Editing an antibody Fv against a deaminase domain protein

The target is a CMP/dCMP-type deaminase domain-containing protein from the unclassified Parcubacteria group.

Target sequence: MNKNRTARDFVIDIASRSPCRIRVAAVLSDNHGIFSWGWNHPAPDGSGVHAEEHAISRANRRRLKGSRLTVFGARRKNEAPVTARPCKDFCLLLALKYGIAVIEYGTKSGTWIVEKLGYVRAR

Starting Fv, numbered sequentially along each chain: VH: EVQLQESGPSLVKPSQTLSLTCSVTGDSIQYIFYNWIRKFPGNKLEYMGYIDFEDDIYYNPSLESRISITRDTSKNQYYLQLNSVTTEDTATYFCAREDDRPALDYWGQGTTLTVSS VL: QAVVTQESALTTSPGETVTLTCRSSTGAITTDNYANWVQEKPDHLFTGLIGGTSNRIPGVPARFSGSLIGDKAALTITGAQTEDEAIYFCALYLSELIVFGGGTKLTVL

This is the structural model for those sequences.
Amino acid sequence: MNKNRTARDFVIDIASRSPCRIRVAAVLSDNHGIFSWGWNHPAPDGSGVHAEEHAISRANRRRLKGSRLTVFGARRKNEAPVTARPCKDFCLLLALKYGIAVIEYGTKSGTWIVEKLGYVRAR
Amino acid sequence: EVQLQESGPSLVKPSQTLSLTCSVTGDSIQYIFYNWIRKFPGNKLEYMGYIDFEDDIYYNPSLESRISITRDTSKNQYYLQLNSVTTEDTATYFCAREDDRPALDYWGQGTTLTVSS
Amino acid sequence: QAVVTQESALTTSPGETVTLTCRSSTGAITTDNYANWVQEKPDHLFTGLIGGTSNRIPGVPARFSGSLIGDKAALTITGAQTEDEAIYFCALYLSELIVFGGGTKLTVL
């Protein structure tokens, strides 16, 4: 019985829920397990919703500080992985805002990159 | 606001190679596809192919032996080469951006190419 | 060899609702064809309106909507305006290939 599904395994599975050409999913986890997830999709007004944004917006906010954000992306056409680092202009800023401690993301080569987040130094 | 602008020659001789540049300015998106599309006299549109955010490439099979699409991320430009042109390649050539919905949301103004002796 | 067919021309009046259609020779259009609608105004001014069948591109007026009707994709303009006079192209994804229709010339009188 496999009860301990990793955030990496889970995010890969849920990416197929995305209707987009590049299917992206995000998972939030902490020491107590996975607590939120999301995938990229169009909003009703036609604007795009990022997977990270979707996961964060659905999360118990008390669990966001100190958590891990795991992101995976793949091509709809052949399921080949793409590099899915949270974008610096929006999703990374959102993660920093809520005190998310770690991001990890899949790469086009099928490996994972882990980045510890710190505060953004003001200039 | 996103802007795309095609540039290149307006006249090319048969058997030569057409080379076009698309310059992209304004807001970017992460999972972007860069397309080439042409419009023939008589108002028929033909999809030519794309290069995407990770240099994955697709060519229309009808052009595959003659077409090359490349990009330069440092200049925010992408390029079309079409080899061995004939008068049948006379058209207005457009670059267009595509997001992951997918939607062909922003188009350039087009550049008209005449292939003539 | 896939052919995408549109009405060659339609005429409407300001304030009326008009529907443009798009048909594929390969069979019924589904959401997997990600139907796009693109407007062309004079001097090759192309603007995306709809992608992914029904998703209005941000900045496009709410009077434009996309849908599937039977085996066809459709662009509906609810309350047409004189500025909507243009050529409208349907584009369908057949796998990675995008196939354009012949375009519909919409006249608003």

All structures and binding effects described here are computed, not measured.

Round 1. The starting design, our first lead, takes heavy Q30→D and light E96→A, and is predicted to bind far worse. In the lead, heavy Q30 hydrogen-bonds to the backbone of target R85, while light E96 forms a salt bridge with target R21 and rests against K77. The variant cannot be placed reliably, so losing these contacts is only a plausible cause.

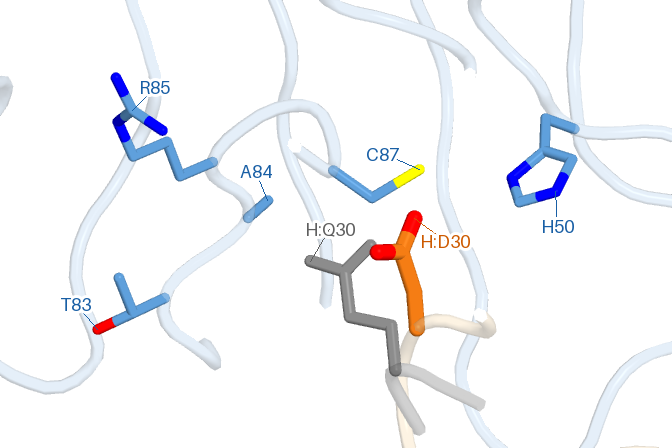
Heavy Q30→D near target H50, R85 and C87, with the old side chain gray, the new one orange and target residues blue. Here and below, any dashes link polar atoms that lie close in one sampled model; some don't hold up in repeat predictions, and the text doesn't count them.

Round 2. Heavy Y31→M and heavy D100→S are expected to hurt badly. Methionine keeps the tyrosine's contact with target V24 but not I22. Serine still touches target C20 but lacks the hydrogen bonds to R21 and N40. Bonds from heavy Q30 to target R85 and heavy E54 to the target T83 side chain also vanish, apparently outweighing new packing around target R21.

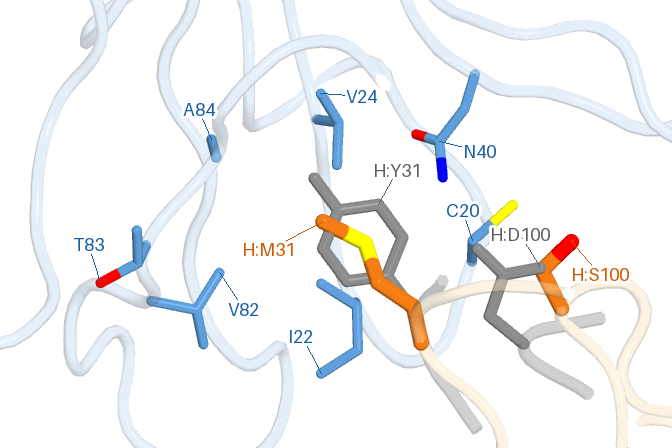
Heavy Y31→M and D100→S beside target C20, I22, V24 and N40.

Round 3. For heavy F53→Y with light N55→E, the predicted effect is strongly negative. Heavy F53 lies against target I22 and V82, and light N55 against target P42. A hydroxyl or a charge might suit these nonpolar neighbors poorly, but the modelled complex is too uncertain to tell.

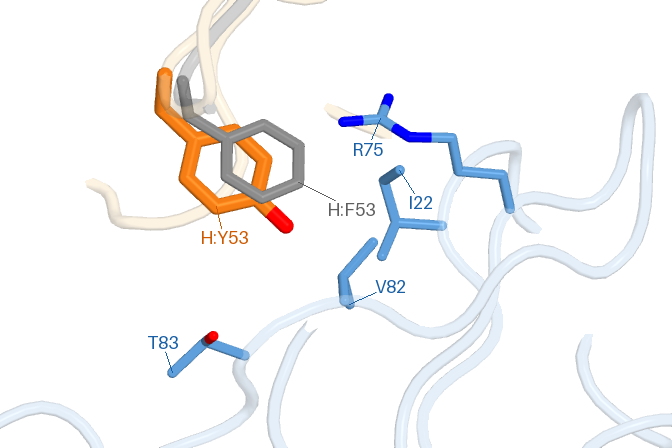
Heavy F53→Y among target I22, R75, V82 and T83.

Round 4. Heavy Y31→F with heavy D100→G is predicted to be harmless, though no gain, and is not kept. Phenylalanine covers target I22 and V24 as tyrosine does. Glycine gives up target C20 and N40 but preserves the backbone hydrogen bond to R21, which needs no side chain. New packing of heavy P102 and light Y93 against target R21 may compensate.

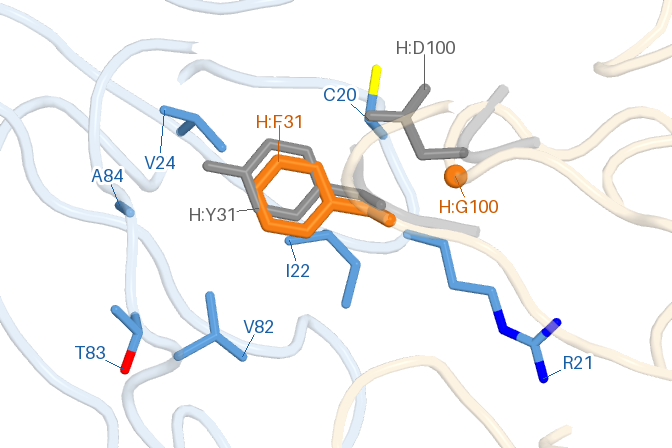
Heavy Y31→F and D100→G with target C20, R21, I22 and V24.

Round 5. Combining heavy D100→L and light E96→L gives a much poorer predicted binder. Heavy L100 trades the hydrogen bond to target N40 for contact with I22. Light L96 still touches target K77 but cannot form the salt bridge with R21. Nonpolar contact seems a poor replacement for these polar interactions.

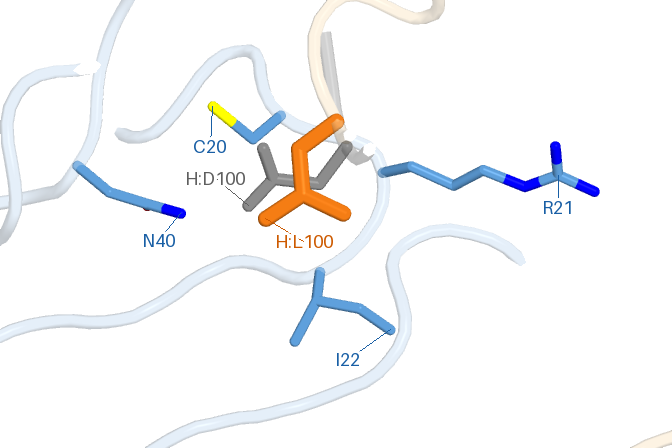
Heavy D100→L next to target C20, R21, I22 and N40.

Round 6. Heavy D100→N and heavy P102→D are expected to help, and both enter the current lead. Asparagine lets go of target C20 and N40, instead hydrogen-bonding to the backbone of R21 and I22 and leaning on I22. Where proline only grazes target R21, aspartate forms a salt bridge with target R76. The pair moves a negative charge along CDR-H3 toward an arginine and adds a hydrogen-bond donor, either of which could contribute.

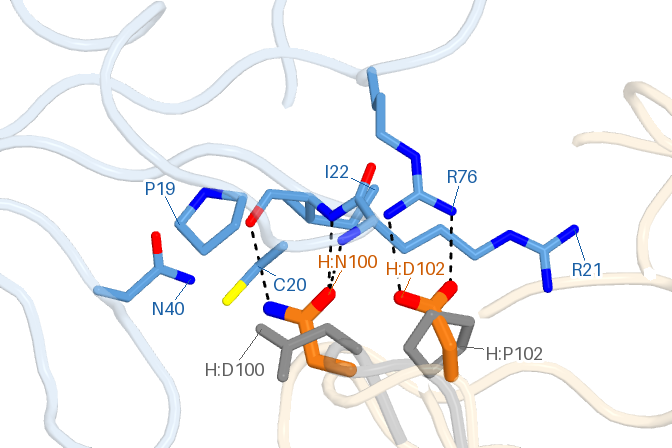
Heavy D100→N and P102→D near target R21, I22, N40 and R76.

Round 7. With heavy D56→T and heavy N100→Y, the Fv is predicted to bind worse than the current lead. Threonine replaces salt bridges to target R75 and K77 with a hydrogen bond to R75. Tyrosine reaches target C20 and G48 but lacks asparagine's side-chain bonds. Heavy Y50 also loses target K77, and heavy E54 the target T83 side chain, suggesting a weakened polar network.

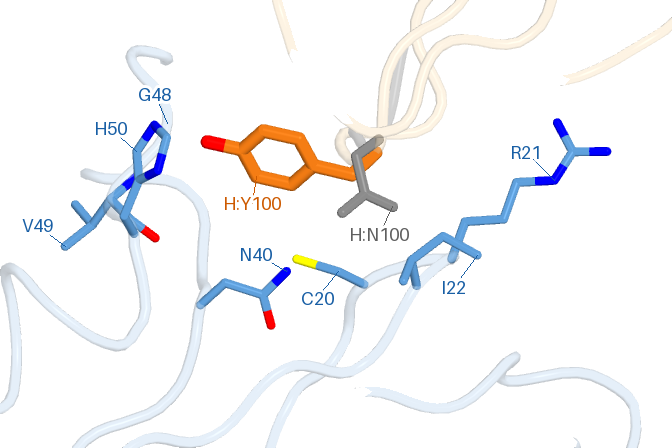
Heavy N100→Y among target C20, R21, I22 and G48.

Round 8. The pairing of heavy Y31→F and heavy N100→L is predicted to be harmful. The ring again covers target I22 and V24, while leucine touches target C20 and I22 without any hydrogen bond. Since round 4 tolerates heavy F31, the leucine is the likelier cause.

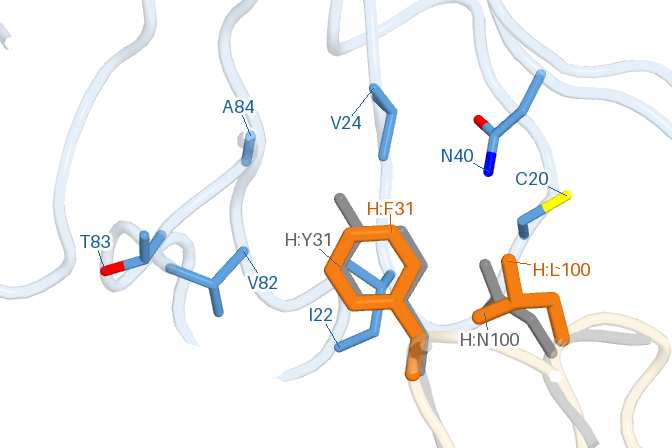
Heavy Y31→F and N100→L beside target C20, I22 and V24.

Round 9. Heavy F33→D plus heavy R101→S is expected to hurt severely. In the current lead, heavy F33 presses against target R21 and I22, and heavy R101 bonds to the target G46 backbone and touches S47. Shorter side chains may forfeit these contacts, though no dependable binding geometry emerges to confirm it.

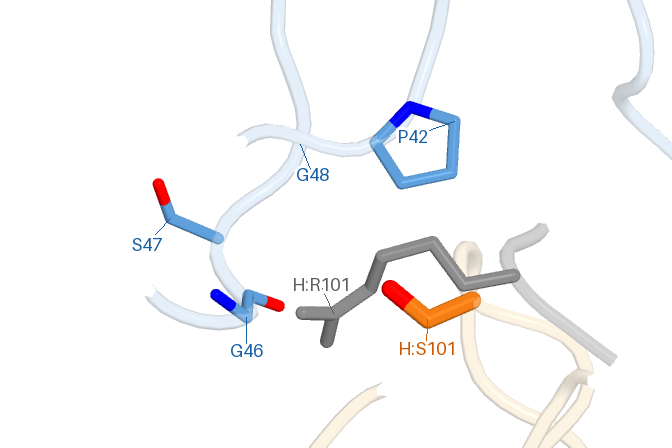
Heavy R101→S, overlaid on the current lead's pose, with target P42, G46, S47 and G48.

Round 10. The variant carrying heavy Q30→V and heavy Y31→F is a far poorer predicted binder. Valine cannot make glutamine's hydrogen bond to the target R85 backbone and only brushes C87. Phenylalanine retains target I22 and V24, so suspicion falls mainly on the lost bond.

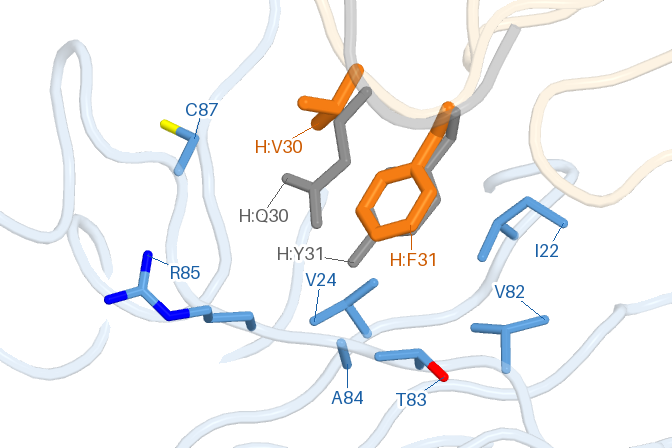
Heavy Q30→V and Y31→F near target I22, V24, R85 and C87.

Round 11. Heavy F53→I and light P58→E have a large negative predicted effect. The phenylalanine meets target I22 and V82 and the proline meets target G46, but neither replacement holds a lasting contact. Heavy Q30 loses target R85, heavy E54 the target T83 side chain, and light E96 its salt bridge to target R21. The disturbance appears to spread across the interface.

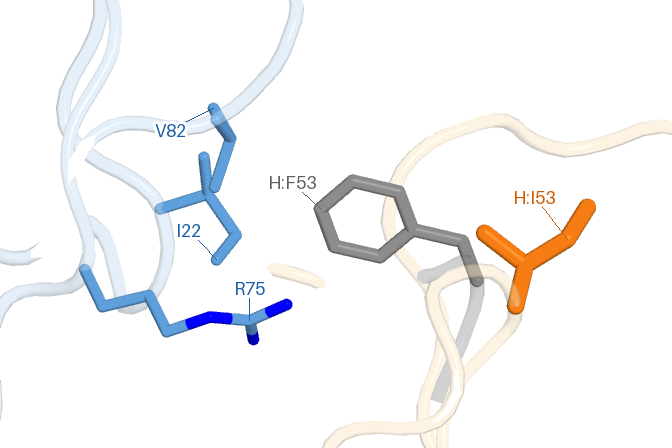
Heavy F53→I with target I22, R75 and V82.

Round 12. For heavy N100→D with heavy D102→G, the predicted effect is neutral, and the current lead stays. Heavy D100 lacks asparagine's side-chain bonds but regains target N40. Glycine drops the salt bridge to target R76, which light D32 takes over. This variant differs from the start only at heavy position 102, so removing the proline may explain part of round 6.

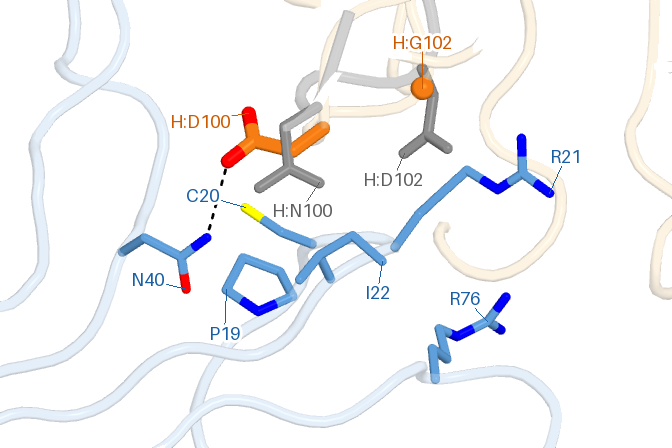
Heavy N100→D and D102→G beside target R21, I22, N40 and R76.

Round 13. Heavy Y50→L together with light E96→W is predicted to be very harmful. Leucine lacks the hydroxyl that bonds to target K77, and tryptophan lacks the charge that pairs with target R21. Hydrophobic groups probably suit these basic residues poorly, although the variant's placement is unresolved.

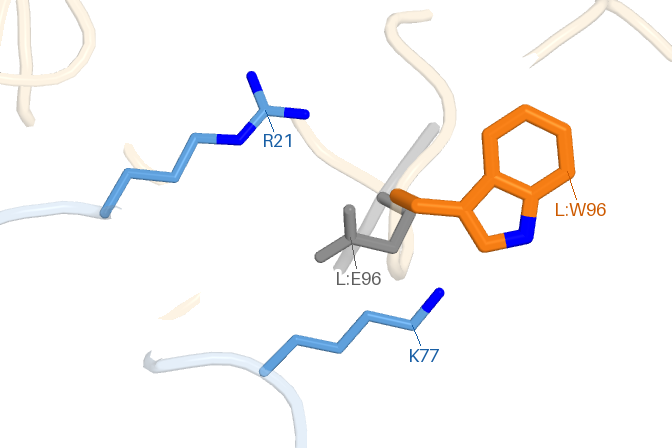
Light E96→W next to target R21 and K77.

Round 14. With heavy I29→E and heavy R101→D, the design is predicted to bind better and becomes the current lead. Heavy I29 has no stable target contact, and glutamate only skims target H50. Heavy D101 touches target P42 in place of G46 and S47, and light E96 slips off target K77. These contacts do not explain the gain, but added negative charge may suit this basic site.

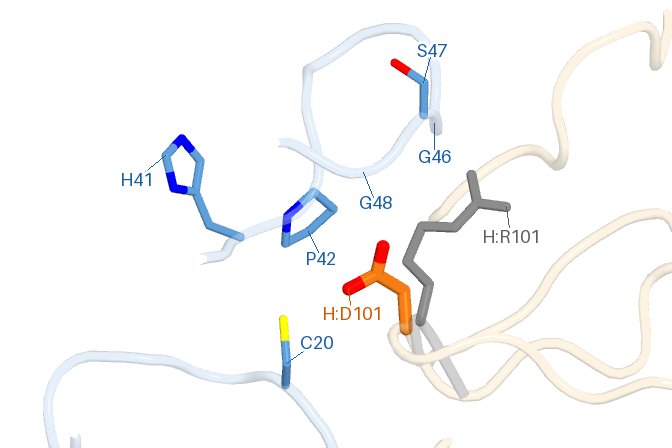
Heavy R101→D near target P42, G46, S47 and G48.

Round 15. Heavy N100→S and heavy D101→R are expected neither to help nor to hurt, and are not kept. Serine retains the main-chain bond to target R21 and contact with I22, but loses asparagine's side-chain bonds. Arginine keeps target P42, adds S47 and G48, and bonds to the G46 backbone. The changes may cancel, so an acid at heavy position 101 does not look essential.

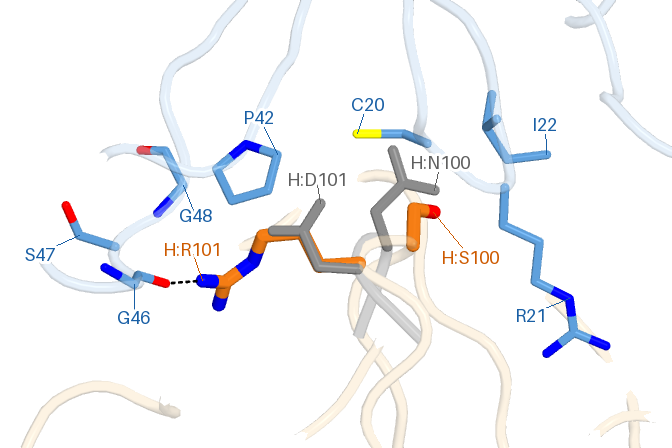
Heavy N100→S and D101→R among target R21, I22, P42 and G46.

The best design, from round 14, carries heavy I29→E, D100→N, R101→D and P102→D, and is predicted to bind far better than the start, with a confidently modelled interface.

Final sequence: VH: EVQLQESGPSLVKPSQTLSLTCSVTGDSEQYIFYNWIRKFPGNKLEYMGYIDFEDDIYYNPSLESRISITRDTSKNQYYLQLNSVTTEDTATYFCAREDNDDALDYWGQGTTLTVSS VL: QAVVTQESALTTSPGETVTLTCRSSTGAITTDNYANWVQEKPDHLFTGLIGGTSNRIPGVPARFSGSLIGDKAALTITGAQTEDEAIYFCALYLSELIVFGGGTKLTVL

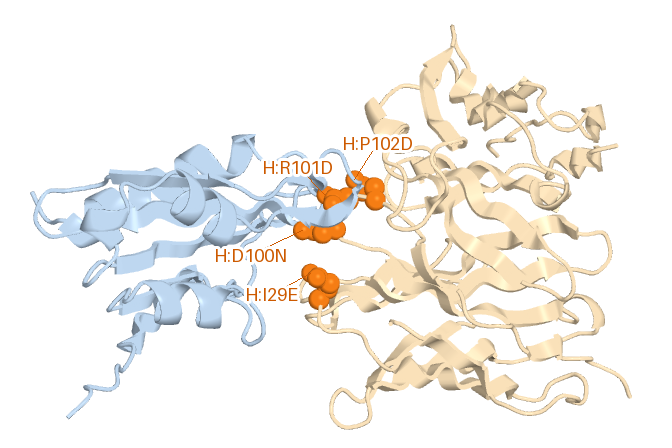
The final complex, with the target pale blue, the binder pale orange and side chains that differ from the start as orange spheres.

The predictions favor acids facing the target's basic residues: heavy D52, E54 and D56 around target R75, with heavy D56 also reaching target K77; heavy E98 and light E96 at target R21; and heavy D102 at target R76. They favor aromatic rings at heavy 31, 33 and 53 over the patch formed by target I22, V24 and V82. Hydrogen bonds complete the interface, from heavy Q30 to the target R85 backbone, heavy Y50 to target K77 and light Y34 to target R76.

Heavy positions 100 to 102 have the most freedom, with a small or compact polar residue preferred at 100. The predictions disfavor leucine or tyrosine there, and also removing the aromatic rings or replacing heavy Q30, heavy F53 or light E96. Because every round pairs its edits, these single-position preferences remain inferences.